Designing a minibinder against a bacterial MaoC-like domain-containing protein

Target, a MaoC-like domain-containing protein: MAKQVCYEDVELGTEVTPLAKIATTRMLVQWAGASGDFNPLHYDEDFAKAMGVGAPIVHGALKRAWLGQLMTDWIGEDGRLKKLSCQYRGMDYPRKMKTMEEPRDGETWWCKGKVIKKYEEGGEHLVECEIWVENGKGDRTTPGSALVALPARKKK

Starting binder: SREEYEALLALAREILGPDLTPRQVRILVALGFGDEFLTEEMRELVEAARESRDEDGDEVEEIRFRSD

Backbone model:
């Protein structure tokens, strides 16, 4: 059970707790069904090759949701996510499936972040983070930023 | 509809993991599914969502949230 991070607990360079993720071809099917994004780039080998990306790729929006979890896990119940943005600078290739439930061995993605700015505005204690998703080689395929409000440490 | 929203939350929890709080699931659905897939209730969470491209042509997406 993670302790609530407060504004006074962070400084420039403070690392957000890293979040490990995997993506599989099965998850892409689930995500397409849930989101309604059936772009064949995410499931059709020939389509992906014709588009020049080589093989089907993980949805950008799934990676955006991963970064959302990175931040909301970190800021806790009393923190607030104000803004999140990201860029899709690289393609991420899901693990293929060995069985209906078991993925083949492959990459682990790491969602990371660090505090780059803190300030007070409008009665809120704001913290800006650089955030990103790293593939198994350490490439930042999905860089971005987030703005959060953290509670002040003044318990009675 | 409310039923469609609840179904989206259940699917999001299955994909993203079981340990998410209800508040996290709402936020992650908003982040993952974007404005065009938001129900009326979810639109109250999101102030704005924007797409643009950086100088290299890469897609940039920004989402701003209302107060919880």
């Amino acid at each position: 059970m993670a302790k609530q991070v407060c504004y006074e607990d962070v400084e420039l360079g403070t690392e957000v707790t890293p979040l490990a993720k995997i993506a599989t071809t099965r998850m892409l099917v689930q995500w397409a069904g849930a989101s309604g994004d059936f772009n064949p780039l995410h499931y059709d080998e020939d389509f992906a090759k014709a588009m020049g990306v080589g093989a089907p790729i993980v949805h950008g929006a799934l990676k955006r949701a991963w970064l959302g979890q990175l931040m909301t896990d970190w800021i806790g119940e009393d923190g607030r996510l104000k803004k999140l943005s990201c860029q899709y600078r690289g393609m991420d290739y899901p693990r293929k499936m060995k069985t209906m439930e078991e993925p083949r061995d492959g990459e682990t993605w790491w969602c990371k972040g660090k505090v780059i700015k803190k300030y007070e505005e409008g009665g809120e204690h704001l913290v800006e983070c650089e955030i990103w998703v790293e593939n198994g080689k350490g490439d930042r395929t999905t860089p971005g930023s987030a703005l959060v409000a953290l509670p002040a440490r003044k318990k009675k | 509809s409310r039923e469609e929203y609840e179904a989206l939350l259940a699917l999001a929890r299955e994909i993203l993991g079981p340990d998410l709080t209800p508040r996290q699931v709402r936020i992650l659905v908003a982040l993952g599914f974007g404005d065009e897939f938001l129900t009326e209730e979810m639109r109250e969470l999101v102030e704005a969502a924007r797409e643009s491209r950086d100088e290299d042509g890469d897609e940039v997406e920004e989402i701003r949230f209302r107060s919880d």

However plausible they look, the structures and binding outcomes here are computed, not measured.

What happens when L31I and S67F are made in the starting binder, the first reference for comparison? Binder Leu31, in the second helix, rests against target Arg64 and Leu84, with a backbone hydrogen bond to that arginine, while binder Ser67 only grazes target Arg80. The variant scores about level with the reference and is not kept. Both new residues repeat the old contacts, suggesting that either aliphatic shape fits at position 31.

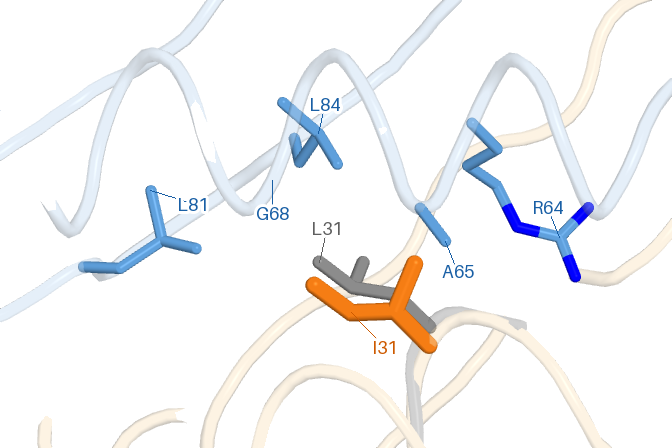
L31I beside target Arg64 and Leu84, with the old side chain gray, the new one orange and target residues blue. Here and below, any dashes link polar atoms that lie close in one sampled model; the text follows the consensus of the predictions, so the two can differ.

How do E14P and L16E fare in the first helix? Binder Glu14 hydrogen-bonds to target Gln30, and binder Leu16 touches target Ala65 while its backbone bonds to target Lys21. The pair scores far below the reference. No reliable bound arrangement emerges, so contacts cannot explain why. Proline may disrupt the helix, or glutamate may put a charge in nonpolar surroundings.

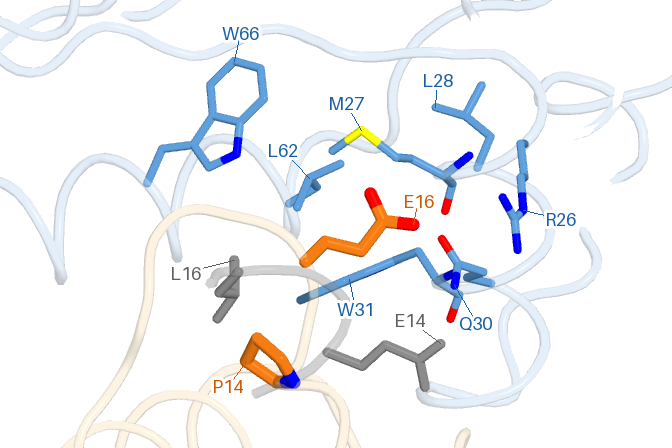
L16E and E14P laid onto the reference pose, near target Gln30, Trp31 and Leu62.

What about E14N with L28Y? Binder Glu14 bonds to target Gln30, while binder Leu28, in the second helix, lies against target Gly68 and Gln69. This step scores far below the reference. The binder cannot be placed with confidence, so it is only a guess that tyrosine is too bulky where the helices meet.

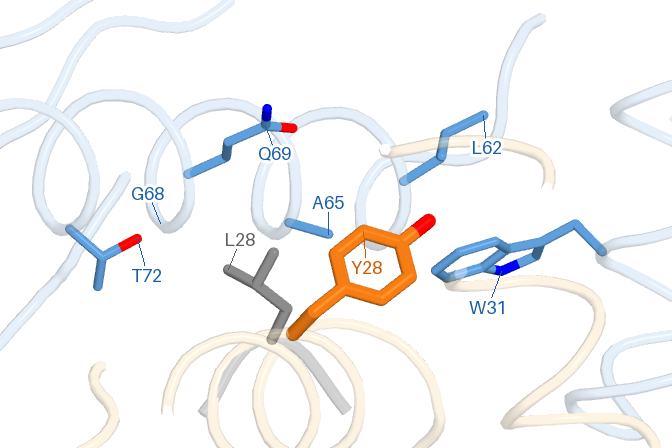
L28Y with target Ala65, Gly68, Gln69 and Thr72.

What follows from D56Y and E62T? Binder Asp56, in a loop, forms a salt bridge with target Arg89; binder Glu62, in the second strand, forms one with target Lys83 and touches target Ser85. The result is roughly a tie, and the reference stays. The tyrosine merely brushes the arginine, while the threonine leans on the lysine and hydrogen-bonds to the serine. Neither salt bridge seems essential.

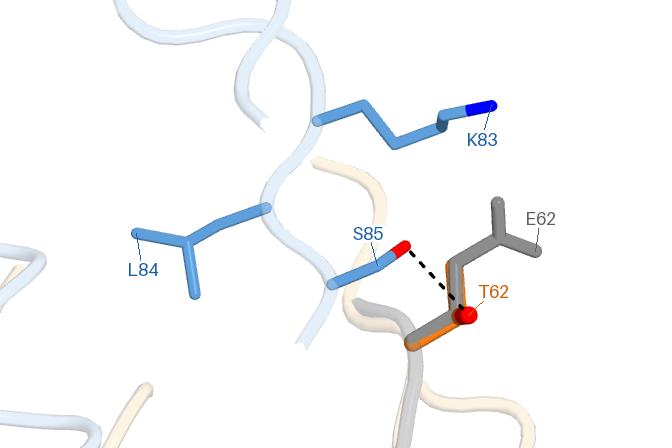
E62T with target Lys83, Leu84 and Ser85.

Where do I15V and E59Q leave the design? Binder Ile15, in the first helix, contacts target Gln30 and Trp31, while binder Glu59 hardly reaches the target strand from Cys86 to Tyr88. Scoring far above the reference, this variant takes its place. Binder Val15 adds target Met27 and Leu62 to its partners, binder Gln59 pairs backbone to backbone with target Tyr88, and binder Leu28 gains target Ala65. A snugger helix or longer strand pairing could be responsible; the step does not separate them.

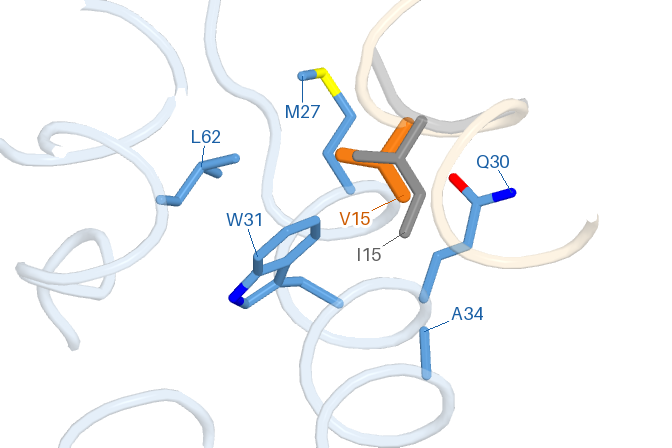
I15V among target Met27, Gln30, Trp31 and Leu62.

What does F65D do? Binder Phe65, in the second strand, lies against target Leu81 and Lys82 and pairs with that lysine's backbone. The replacement scores far below the reference. Aspartate makes no lasting contact, the binder shifts, and both of its helices lose some packing. The aromatic ring probably anchors this end of the strand.

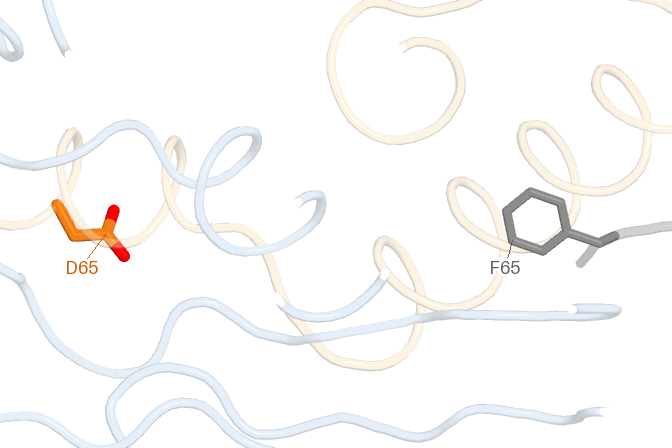
F65D with the old binder laid onto the new pose and no target residue close enough to draw.

How do E51D and S67D compare? Binder Glu51, in the first strand, has no stable target partner, and binder Ser67, in the tail, hydrogen-bonds to target Lys82. The variant scores above the reference, and both replacements carry forward. Binder Asp67 forms salt bridges with target Arg80 and Lys82, despite target Glu124 nearby, and binder Ala12 and Gly32 now engage target Trp31. Charge pairing is a plausible cause, though binder Asp51, still without a partner, may help indirectly.

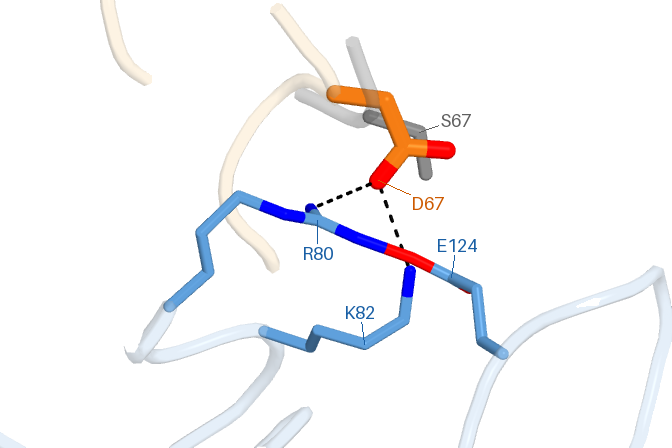
S67D with target Arg80, Lys82 and Glu124.

What is the effect of D58G? Binder Asp58, in the second strand, rests on target Arg89 in a salt bridge. The design scores far below the reference. Glycine holds nothing on the target, and binder Ala12 and Gly32 release target Trp31. Both the missing charge and a floppier strand may contribute.

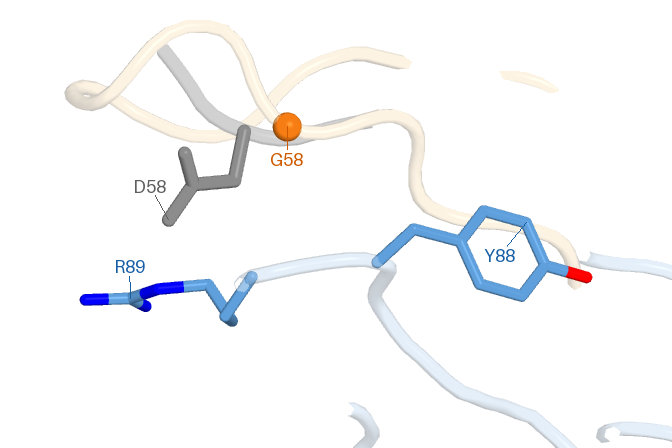
D58G with target Tyr88 and Arg89.

What if L16M accompanies D67L? Binder Leu16 now touches target Trp31, and binder Asp67 pairs with target Arg80 and Lys82. Together the replacements score far below the reference. Methionine keeps the tryptophan and adds target Ala65 and Trp66, but the new leucine merely rests on target Lys82. The lost salt bridges may outweigh the added packing, although methionine could itself fit poorly.

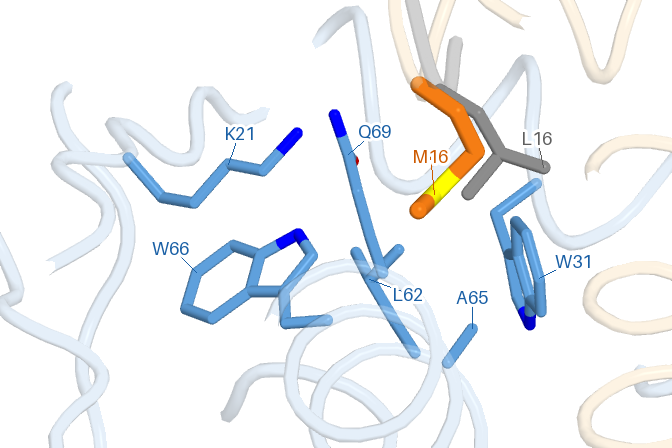
L16M among target Trp31, Ala65 and Trp66.

How does the binder respond to D58V and I63K? Its Asp58 pairs with target Arg89, while its Ile63, on the same strand, contacts target Arg64 and bonds backbone to backbone with target Leu84. It scores far below the reference. Neither new residue keeps a steady contact. Valine cannot form the salt bridge, and lysine may be repelled by target Arg64; either could loosen the strand.

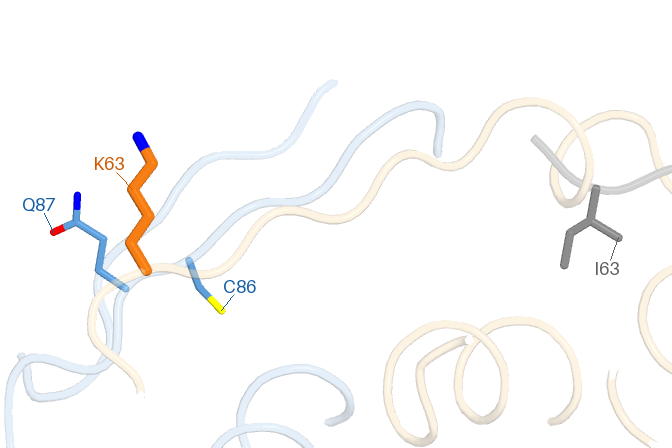
I63K with target Cys86 and Gln87, the old binder laid onto the new pose.

What comes of E61S? Binder Glu61, midway along the second strand, forms a salt bridge with target Arg64, hydrogen-bonds to target Tyr88 and pairs with the backbone of target Cys86. Serine scores above the reference and is carried forward. It trades the salt bridge for a hydrogen bond, keeps the other partners and adds a backbone hydrogen bond to target Ser85. A compact polar group apparently suits this spot better than a long charged one.

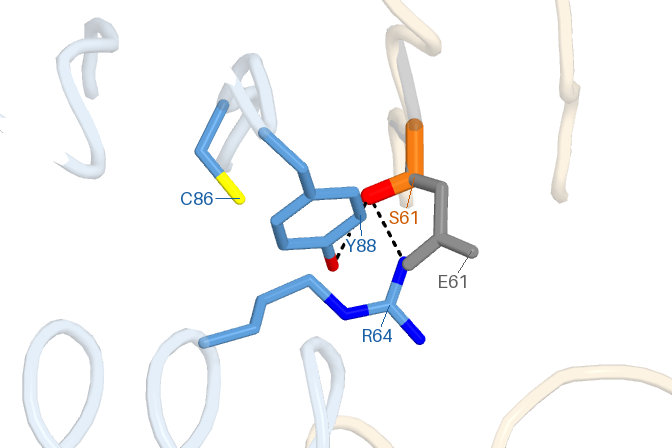
E61S with target Arg64, Cys86 and Tyr88.

Where does L16A land? Binder Leu16 sits against target Trp31, its backbone bonded to target Lys21. Alanine scores far below the reference. Its backbone gains a bond to target Gln69, but both it and binder Ala12 lose the tryptophan. A methyl group is probably too small to cover this hydrophobic patch.

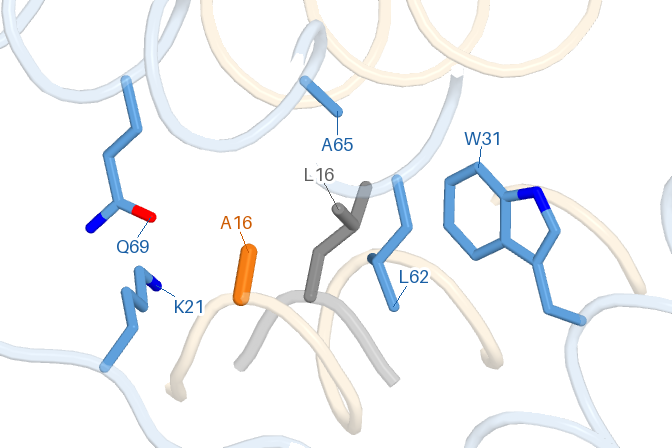
L16A with target Lys21, Trp31 and Gln69.

What do Q24H and L28Y bring to the second helix? Binder Gln24 hydrogen-bonds to target Thr72 and Asp73, and binder Leu28 covers target Ala65, Gly68 and Gln69. The combination scores far below the reference. Histidine loses those hydrogen bonds, while tyrosine takes them over and leaves the alanine; some contacts with target Met27 and Trp31 also disappear. Tyrosine may again be too large, but it is never tested alone.

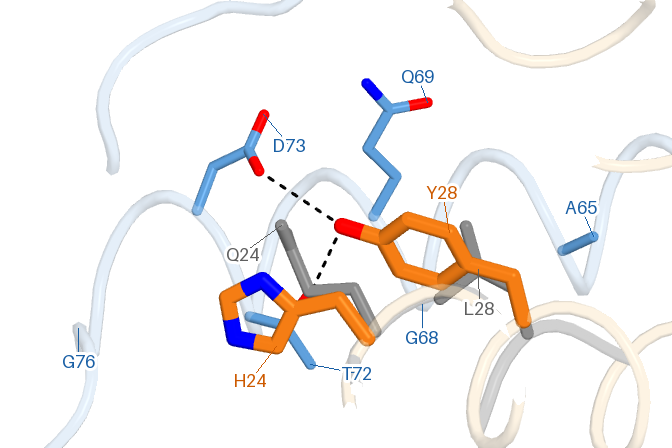
L28Y and Q24H with target Ala65, Gly68, Gln69, Thr72 and Asp73.

How does A12L turn out? Binder Ala12, in the first helix, sits against target Trp31. Leucine scores far below the reference. It only skims the tryptophan, and binder Val15 and Leu16 lose their hold on that ring. The extra bulk seems to wedge the helix out of position.

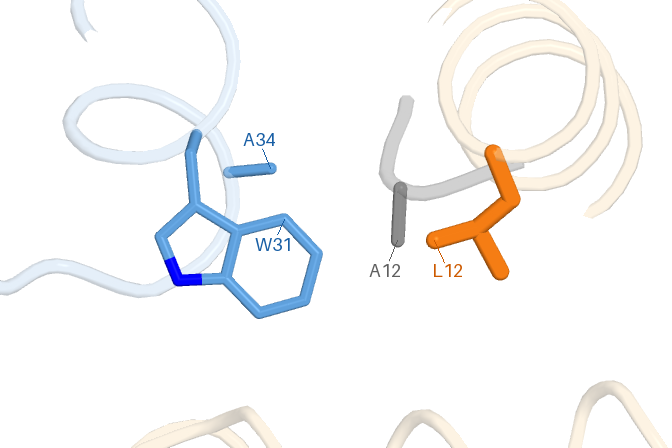
A12L with target Trp31 and Ala34.

What happens with S61R? Binder Ser61 hydrogen-bonds to target Arg64 and Tyr88, and through its backbone to target Ser85 and Cys86. This step scores below the reference. Of those bonds, only the one to the cysteine survives, and the new positive charge lies close to target Arg64. Repulsion and lost hydrogen bonds are the likely costs.

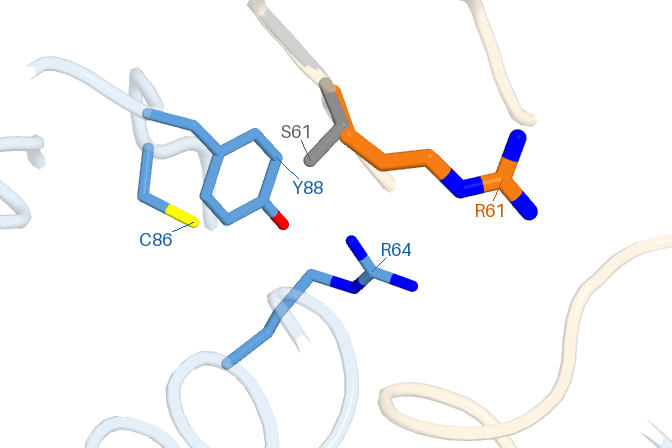
S61R with target Arg64, Cys86 and Tyr88.

And I63V? Binder Ile63 touches target Arg64 and pairs with the backbone of target Leu84. Valine scores on a par with the reference and is not adopted. It gives up the arginine contact but retains the pairing, which may be what matters more here.

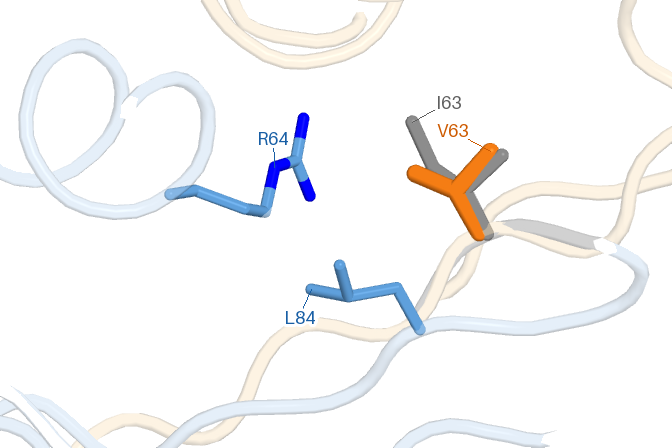
I63V with target Arg64 and Leu84.

What does R23H yield? Binder Arg23, early in the second helix, hydrogen-bonds to the backbone of target Glu77 and Gly79. The two designs score about alike, so the reference stands. Histidine finds no lasting partner, and binder Ile27 loses target Thr72. The arginine's bonds to this loop may add little because water can substitute for them.

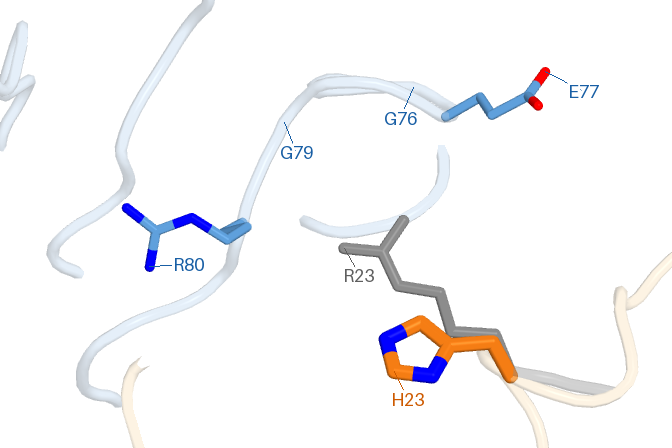
R23H with target Gly76, Glu77, Gly79 and Arg80.

How do F37L and R64G perform? Binder Phe37, in a loop, lies over target Gly36 and Asp37, and the binder's own Arg64, in the second strand, rests on target Lys83. The pair scores far below the reference. Leucine moves to target Ser35, and glycine scarcely reaches target Lys82 and Lys83. The cause could be the missing ring, a more flexible strand, or both.

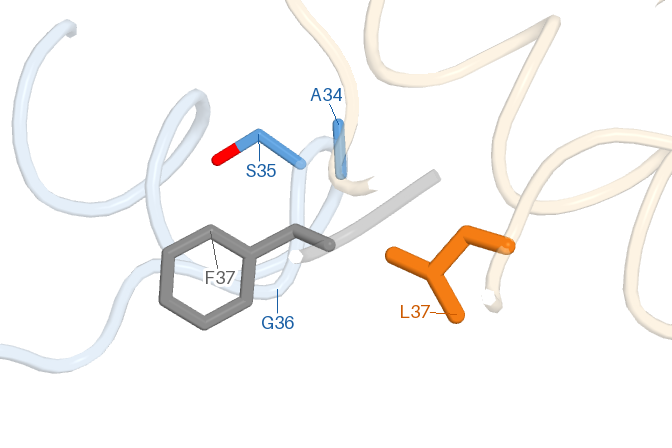
F37L with target Ala34, Ser35 and Gly36, the old binder laid onto the new pose.

What results from L16Y? Binder Leu16 contacts target Trp31 and, through its backbone, target Lys21. Tyrosine scores far below the reference. It reaches target Trp31, Leu62, Ala65 and Trp66, but its backbone bond switches to target Gln69, and binder Ala12 and Val15 lose packing. The ring probably makes room by displacing its neighbours. Taken with alanine, this points to a site sized for leucine.

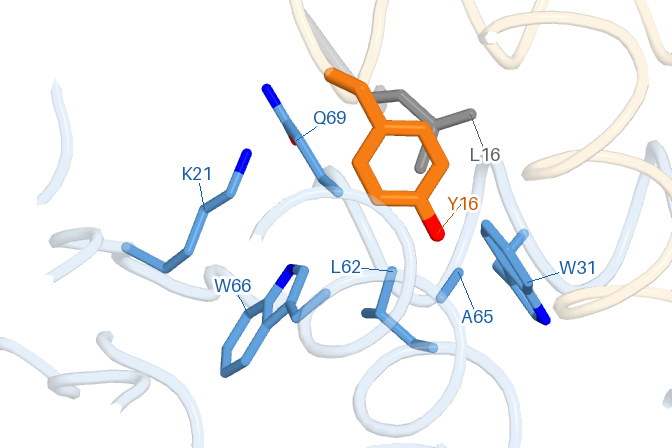
L16Y among target Trp31, Leu62, Ala65, Trp66 and Gln69.

The best design carries I15V, E51D, E59Q, E61S and S67D. It scores far above the starting binder, and its interface is predicted with confidence.

Final binder: SREEYEALLALAREVLGPDLTPRQVRILVALGFGDEFLTEEMRELVEAARDSRDEDGDQVSEIRFRDD

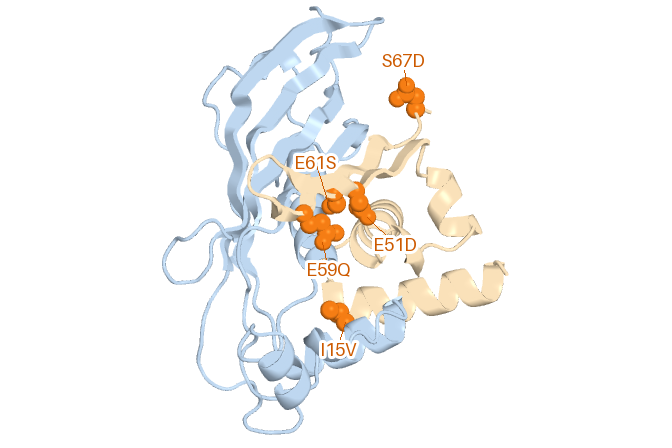
The final complex, with the target pale blue, the binder pale orange and side chains that differ from the start as orange spheres.

The predictions favor a binder that lays two helices against the target's helices and pairs a strand with target Lys82 through Tyr88. Around target Trp31, fit seems to count for more than added contact: the preferred binder residues are a small Ala12, a compact Val15 and a medium-sized Leu16. In the second helix, the best design keeps polar Gln24 facing target Thr72 and Asp73, and aliphatic side chains at binder positions 28 and 31. It also retains aromatic Phe33 and Phe37, though none of these five positions is tested alone.

Along the binder's strand and tail, the predictions favor an acid at position 58 for target Arg89, backbone pairing at 59, a small polar residue at 61, isoleucine or valine at 63, a hydrophobic ring at 65, and probably an acid at 67 for target Arg80 and Lys82. Binder positions 23, 56 and 62 look more forgiving. The changes to avoid are bulk at 12, a much smaller or larger residue at 16, glycine at 58, aspartate at 65 and positive charge facing target Arg64, with tyrosine at 28 also suspect.